The target is acylphosphatase.

Target sequence: MKQKHLQVFGTVQGVGFRYYTQRLANKYNILGTVQNVDDYVEIYAIGNDDDLEQFINAVTEGASPASHVTHYELEDTNVSEDFSDFKSI

Starting binder sequence: MDEKRVQKLLKKLDKYQQNYINFVVVMVKKYGISPERSEQILKWLEKYLPGIKDKDLIGKRFVEFLKKNGYPPEFIEPFKFV

Structure prediction before any mutation:
């Protein structure tokens, strides 16, 4: 299990991005959170290496049909406290 | 959905509101919403969206409208978390 911290920039707020990110997380068995922060979307994602790779690729290509990702920042982080699911907050 | 009316409405909106109407247009197309219901949605957007400046309130008001008018739950769900 690894944890990733992801910040996604572009047309990513007001376009259902958090909803579709949560659906992708469930599809790839990812735990963590997604929330709107300032003008970007912040994601904490916990899973195995292969699932995280698939999840991150899907999210950064544009989680929502109405979104457009201009860039993102990705960092490995220490596994934080207990996520038992993936929550939109 | 009538593209000219959408473009006219966009001129009255801030960035977040513009993102929201474009999201609605995409989803109406994706779910094949009938012309009658698309017109109902566009009329609601024209009447109420420009006056809703709070980004957290837009979703709540639109979802309330969709529920009251019997839209399918699968269409409504994406709008609950914008």
């Amino acid at each position: 299990m690894k944890q990733k911290h992801l910040q996604v920039f572009g047309t990513v707020q007001g376009v259902g991005f958090r909803y579709y990110t949560q659906r992708l997380a469930n599809k790839y068995n990812i735990l963590g959170t997604v929330q709107n922060v300032d003008d970007y979307v912040e994601i904490y994602a916990i899973g195995n290496d292969d699932d995280l790779e698939q999840f991150i690729n899907a999210v950064t290509e544009g989680a929502s049909p109405a979104s457009h990702v201009t860039h993102y920042e990705l960092e490995d982080t220490n596994v934080s406290e207990d996520f038992s699911d993936f929550k939109s907050i | 959905m009538d593209e000219k009316r959408v473009q006219k409405l966009l001129k009255k909106l801030d960035k977040y509101q513009q993102n929201y109407i474009n999201f609605v247009v995409v989803m109406v197309k994706k779910y094949g919403i009938s012309p009658e219901r698309s017109e109902q949605i566009l009329k609601w957007l024209e009447k109420y969206l420009p006056g809703i400046k709070d980004k957290d309130l837009i979703g709540k008001r639109f979802v309330e409208f969709l529920k009251k008018n019997g839209y399918p739950p699968e269409f409504i769900e994406p709008f609950k978390f914008v």

Every structure and binding effect described here is a computational prediction, and none comes from an experiment.

## Variant 1: position 78

Changing the binder's proline 78 to phenylalanine makes predicted affinity fall sharply. In the starting design, Pro78 sits in helix 5 and rests against the target's Tyr19. With phenylalanine there, the binder has no reliably modelled position on the target. The larger ring may not fit, or the helix may depend on proline's constrained backbone. The starting design remains the parent.

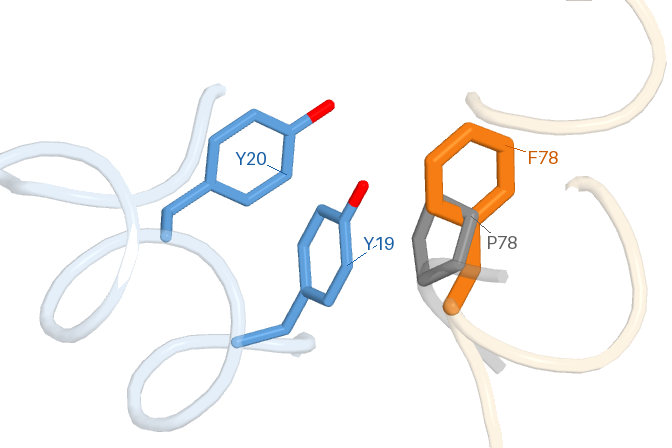
Proline 78 to phenylalanine beside target Tyr19 and Tyr20, with the old side chain in gray, the new one in orange and target residues in blue. In every panel, a dashed line is a polar contact in that particular model; the description keeps to bonds found in a majority of the models.

## Variant 2: positions 16 and 81

Two replacements, tyrosine 16 to phenylalanine and phenylalanine 81 to aspartate, give a better predicted binder. In helix 2, Phe16 lies against the target's Gln13 and Gly14 just as tyrosine did, so those contacts do not need the hydroxyl.

More changes in the binder's terminal loop. Phe81 leaned on target Tyr19, whereas Asp81 meets target Arg18 and forms a hydrogen bond with target Ser88. A carboxylate plausibly suits a spot with a positive charge and a hydroxyl nearby, though this variant cannot divide the credit between the replacements. Both go into the new parent.

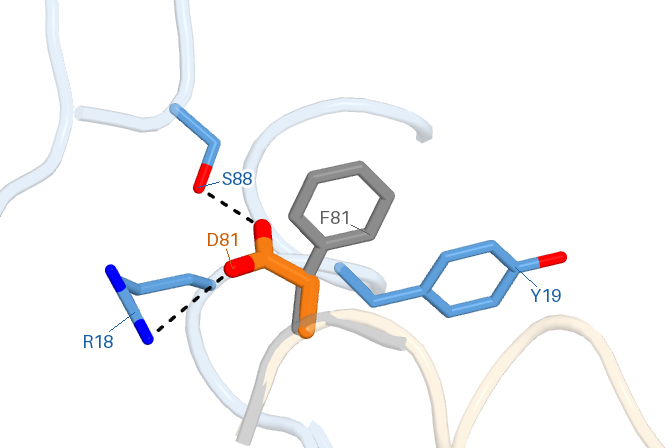
Phenylalanine 81 to aspartate, with target Arg18, Tyr19 and Ser88.

## Variant 3: positions 23, 78 and 82

This variant combines phenylalanine 23 to methionine, proline 78 to isoleucine and valine 82 to tyrosine, and it is a far poorer predicted binder. In the parent, Phe23 of helix 2 covers target Val15, Gly16 and Ala66, while Pro78 touches target Tyr19 and Tyr20. The binder's last residue, Val82, nestles against target Gly14, and their backbones share a hydrogen bond. With all three altered, no trustworthy complex emerges and no single replacement can be blamed. The parent is kept.

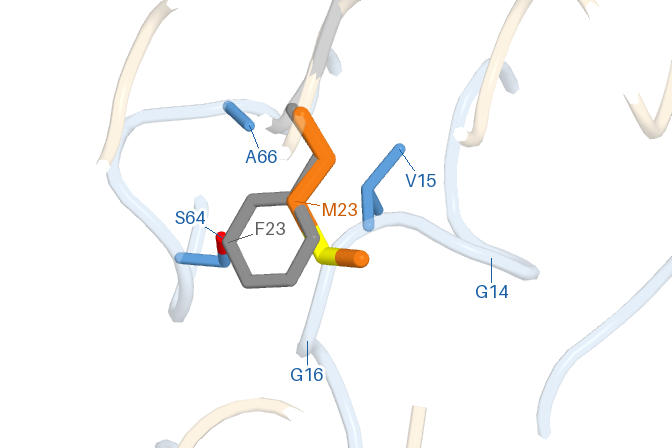
Phenylalanine 23 to methionine, with target Gly14, Val15, Gly16, Ser64 and Ala66.

## Variant 4: positions 23 and 82

With phenylalanine 23 to threonine and valine 82 to serine, predicted affinity falls steeply. Thr23 still touches target Val15 and Ala66, losing Gly16 but gaining a hydrogen bond to the Gly14 backbone. Ser82 keeps valine's contacts and adds a backbone hydrogen bond to target Val15. Elsewhere, binder Met27 settles against target Tyr20 and Pro65, and binder Asp81 against target Tyr19.

A likely reading is that the new hydrogen bonds, which must compete with water, cannot repay the loss of buried nonpolar surface. Neither replacement is kept.

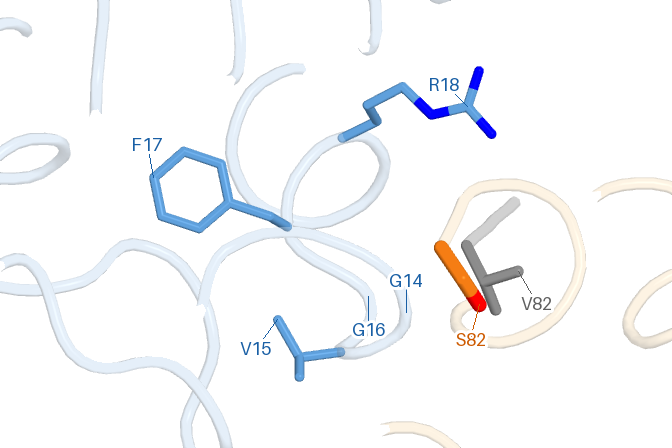
Valine 82 to serine, with the target stretch from Gly14 to Arg18.

## Variant 5: position 81

Switching aspartate 81 to tyrosine yields a poorer predicted binder. Tyr81 lies on target Tyr19, as the original phenylalanine did, and gives up both the contact with target Arg18 and the hydrogen bond to target Ser88. Because this replacement comes alone, it suggests that the polar pairing is worth more here than an aromatic contact. Asp81 stays.

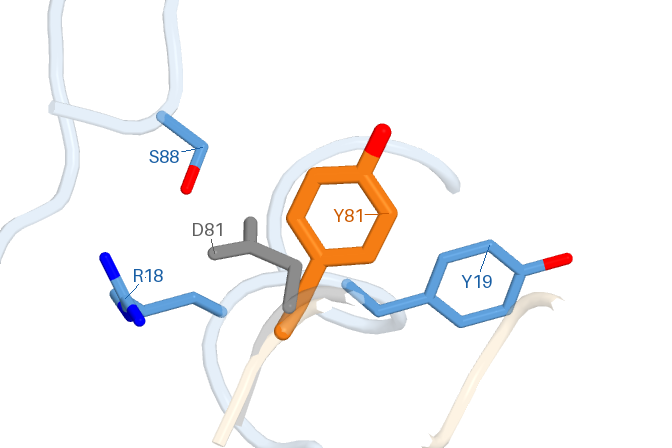
Aspartate 81 to tyrosine, with target Arg18, Tyr19 and Ser88.

## Variant 6: positions 20, 27 and 30

Helix 2 takes three replacements, tyrosine 20 to phenylalanine, methionine 27 to glutamate and lysine 30 to arginine, and predicted affinity rises. The binder's Phe20 only grazes target Gly14, which its tyrosine met more fully. Met27 had brushed the target's Tyr20 and Pro65, and Glu27 now forms a hydrogen bond with that tyrosine.

Arg30 keeps lysine's contact with target Pro65 and also bonds to target Tyr20, perhaps helped by the reach of its broad guanidinium group. Any of the three could be responsible for the gain, and all pass into the new parent.

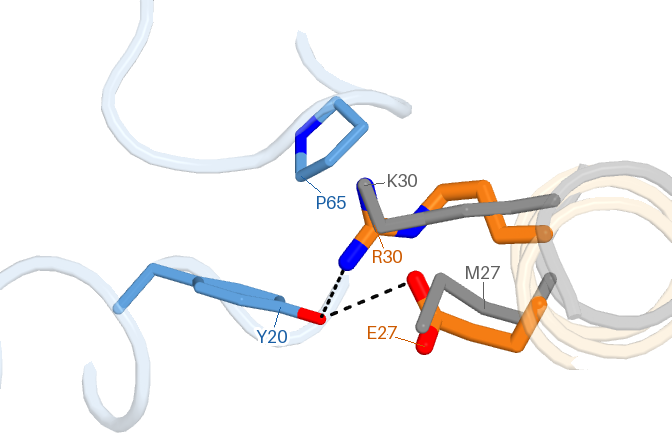
Lysine 30 to arginine and methionine 27 to glutamate, with target Tyr20 and Pro65.

## Variant 7: position 4

Changing lysine 4 to glutamate leaves predicted affinity essentially unchanged. The position is in helix 1, and neither side chain makes lasting contact with the target, which probably explains why even a charge reversal matters so little. The parent keeps Lys4.

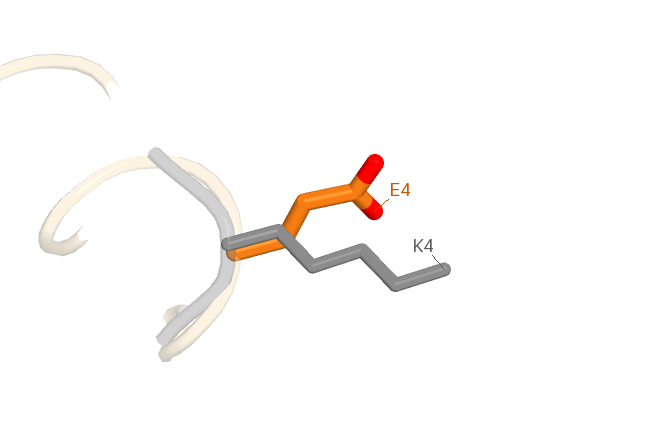
Lysine 4 to glutamate, with no target residue near enough to be drawn.

## Variant 8: positions 19, 20 and 78

Together, asparagine 19 to alanine, phenylalanine 20 to histidine and proline 78 to valine make a much poorer predicted binder. The parent's Asn19, in helix 2, forms a hydrogen bond to the backbone of target Gln13 and fits against Gly14 and Val15. Alanine has no amide to make that bond, and it only skims target Thr11, Gly14 and Val15.

His20 stays in faint contact with target Gly14, and Val78 still meets target Tyr19. The loss at position 19 is thus the most visible explanation, although removing the proline could matter too. The parent stands.

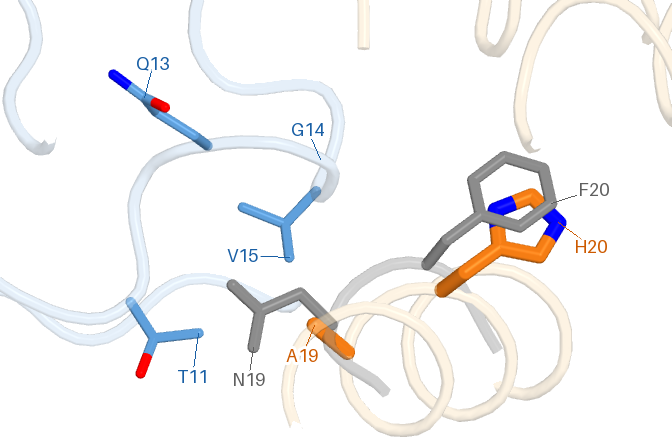
Asparagine 19 to alanine and phenylalanine 20 to histidine, with target Thr11, Gln13, Gly14 and Val15.

## Variant 9: positions 30 and 78

Pairing arginine 30 to lysine with proline 78 to asparagine brings a large fall in predicted affinity. Lys30 holds the hydrogen bond to target Tyr20 but loses target Pro65. Where proline sat firmly on target Tyr19, Asn78 makes only glancing contact with Gly16, Tyr19, Tyr20 and Arg23. The binder's Val26 also comes away from target Ala66. Nonpolar packing appears to loosen along both helices, and neither replacement is carried forward.

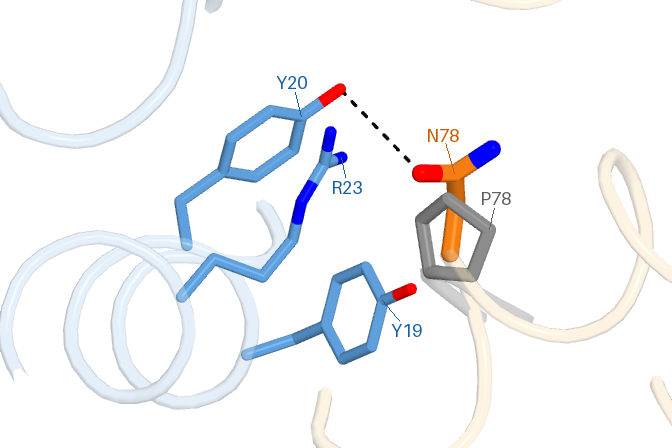
Proline 78 to asparagine, with target Tyr19, Tyr20 and Arg23.

## Variant 10: positions 16, 23 and 77

The replacements are phenylalanine 16 to tyrosine, phenylalanine 23 to aspartate and glutamate 77 to methionine, and the result is a far poorer predicted binder. Tyr16 retains target Gln13 and Gly14, and Met77 in helix 5 rests on target Tyr19 as glutamate did. Binder Asp81 even gains a backbone hydrogen bond to target Arg18.

Asp23, however, loses target Gly16 and puts a charge against the nonpolar Val15 and Ala66. Stripping water from a carboxylate is costly, making this the likeliest cause, though it is not tested alone. The parent is unchanged.

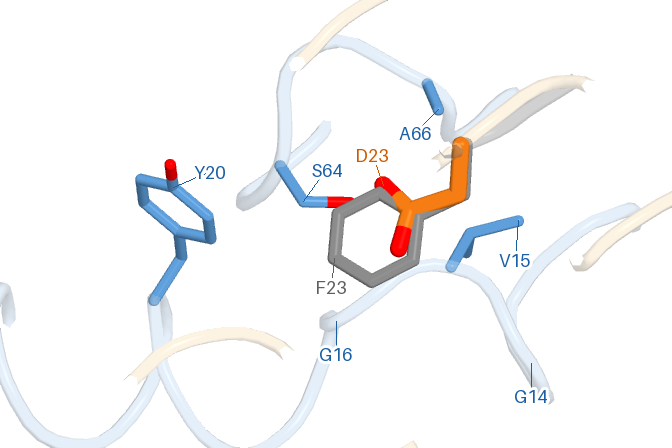
Phenylalanine 23 to aspartate, with target Gly14, Val15, Gly16, Tyr20, Ser64 and Ala66.

## Variant 11: positions 27, 55 and 77

After glutamate 27 to arginine, lysine 55 to methionine and glutamate 77 to alanine, predicted affinity falls. Arg27 trades the hydrogen bond with target Tyr20 for a light touch, while Ala77 still reaches target Tyr19. In helix 4, Lys55 had only skirted target Gln13 and Asp38, but Met55 presses onto Gln13 and Gly14.

The binder's Phe16 loses those same two residues, so methionine may simply displace a useful contact. New contacts from binder Phe23 and Pro78 to target Tyr20 do not appear to compensate, and the variant is set aside.

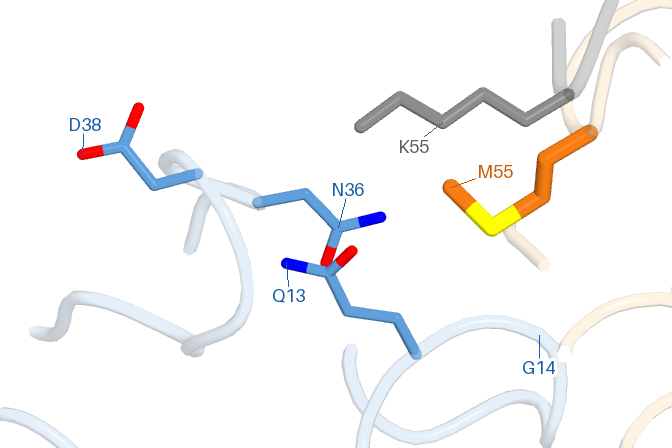
Lysine 55 to methionine, with target Gln13, Gly14, Asn36 and Asp38.

## Variant 12: positions 19, 23 and 81

Combining asparagine 19 to glutamine, phenylalanine 23 to isoleucine and aspartate 81 to tyrosine sends predicted affinity far below the parent's. The old side chains supplied, respectively, a hydrogen bond to the target's Gln13 backbone, cover for its Val15, Gly16 and Ala66, and a hydrogen bond to its Ser88. The new complex is too uncertain for contacts to be read. Tyr81 was already unfavorable alone, and a longer amide at 19 or a branched chain at 23 may add to the cost. None is kept.

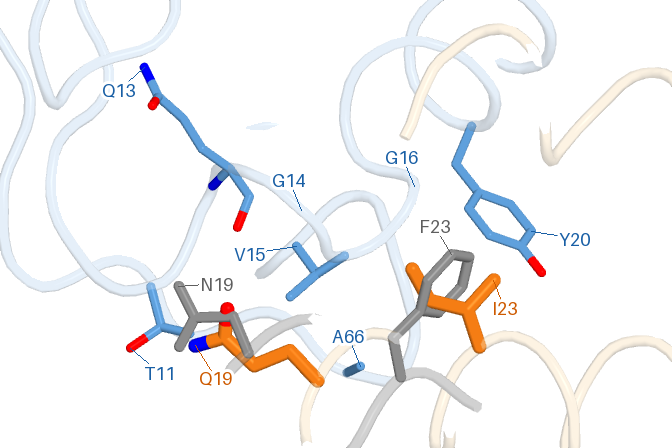
Asparagine 19 to glutamine and phenylalanine 23 to isoleucine, with target Thr11, Gln13 to Gly16, Tyr20 and Ala66.

## Variant 13: position 82

On its own, valine 82 to tryptophan makes a much poorer predicted binder. Val82 lies close enough to target Gly14 for their backbones to share a hydrogen bond, whereas the tryptophan variant finds no convincing placement. A bulky indole probably prevents such a close approach. Val82 stays.

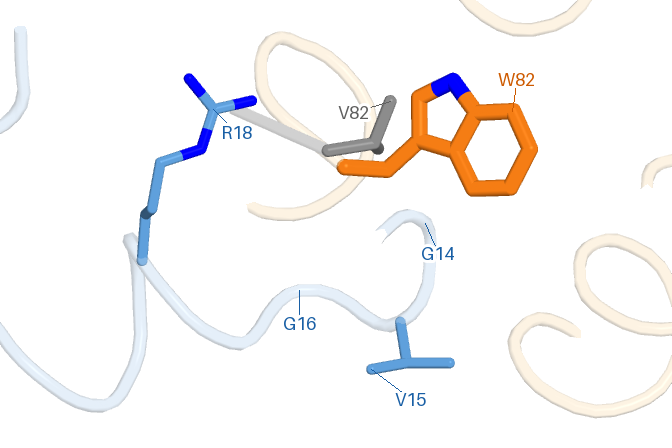
Valine 82 to tryptophan, with target Gly14, Val15, Gly16 and Arg18.

## Variant 14: position 16

With phenylalanine 16 to asparagine, predicted affinity falls. The ring had covered target Gln13 and Gly14, but the small polar side chain finds no stable partner on the target. Two hydrogen bonds disappear as well, from binder Asn19 to target Gln13 and from binder Val82 to target Gly14, although binder Lys55 gains one to Gln13. The ring may therefore help seat this target loop for other binder residues. Phe16 is retained.

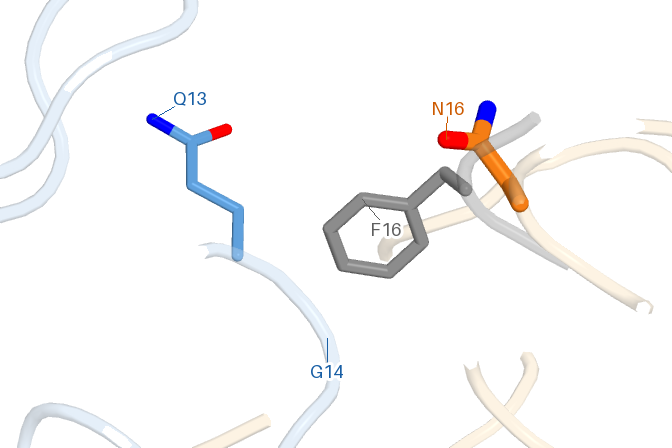
Phenylalanine 16 to asparagine, with target Gln13 and Gly14.

## Variant 15: position 27

Returning glutamate 27 to methionine gives a better predicted binder. Glutamate's hydrogen bond to target Tyr20 is gone, and Met27 only brushes Tyr20 and Pro65. Yet the binder's Phe23 and Pro78 both close in on that tyrosine.

Those two contacts also appeared in variant 11, so they do not guarantee a gain, but an uncharged side chain may suit this largely nonpolar patch better. The result also suggests that variant 6 owed its improvement to Phe20, Arg30 or both. This variant becomes the parent.

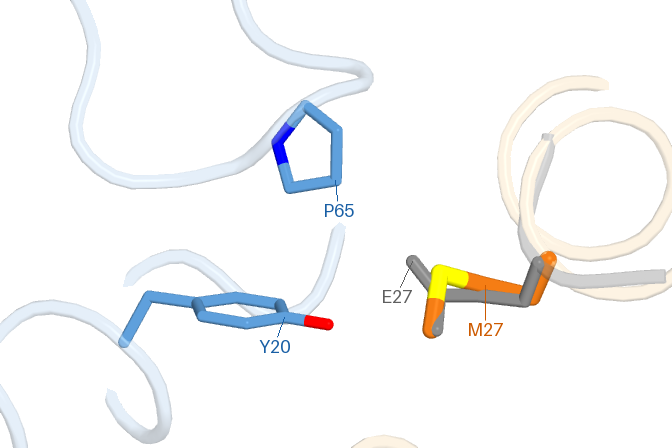
Glutamate 27 to methionine, with target Tyr20 and Pro65.

## Variant 16: position 23

The single replacement phenylalanine 23 to isoleucine makes predicted affinity fall a long way. The parent's Phe23 spans target Val15, Gly16, Tyr20 and Ala66, and with isoleucine the binder can no longer be placed with any certainty. Being hydrophobic seems insufficient here, as the site probably needs the reach and flat face of the ring. Phe23 stays.

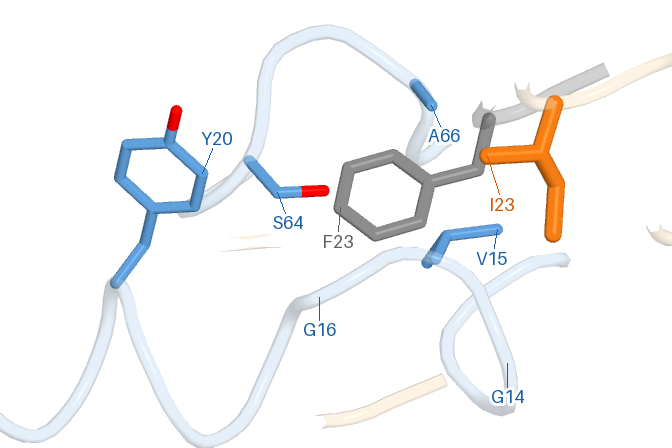
Phenylalanine 23 to isoleucine, with target Gly14, Val15, Gly16, Tyr20, Ser64 and Ala66.

## What the predictions favor

The best design is variant 15, a far better predicted binder than the start. It carries tyrosine 16 to phenylalanine, tyrosine 20 to phenylalanine, lysine 30 to arginine and phenylalanine 81 to aspartate, and its interface is modelled with confidence.

Final binder sequence: MDEKRVQKLLKKLDKFQQNFINFVVVMVKRYGISPERSEQILKWLEKYLPGIKDKDLIGKRFVEFLKKNGYPPEFIEPFKDV

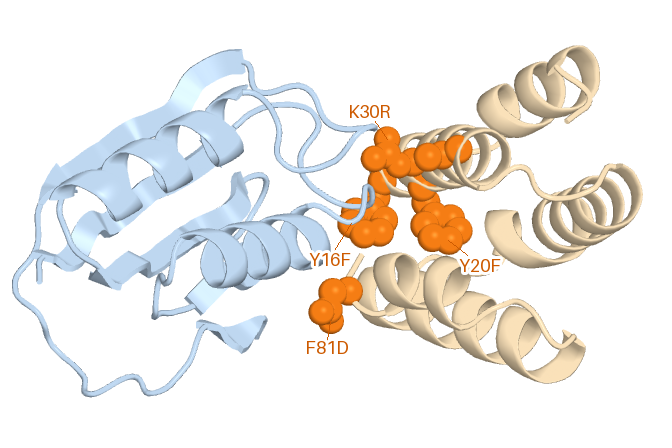
The whole final complex, with the target in pale blue, the binder in pale orange and the side chains that differ from the start as orange spheres.

Along binder helix 2, the predictions favor phenylalanine at 23, bridging the target's Val15, Gly16, Tyr20 and Ala66. Every variant that replaces it does far worse. They also favor an aromatic ring at 16 over target Gln13 and Gly14, and asparagine at 19 to bond with the Gln13 backbone. Binder Val26 and Arg30 cover target Pro65, and methionine is preferred to glutamate at 27.

Near the binder's end, Glu77 and Pro78 rest on target Tyr19, with proline the preferred residue at 78. Aspartate at 81 suits target Arg18 and Ser88, and a compact valine at 82 lies backbone to backbone with target Gly14.

The predictions argue against large aromatics at 78, 81 and 82, and against small polar side chains at 16 and 23. On this target, an added hydrogen bond is not expected to help if it comes at the cost of close nonpolar packing in the center of the interface.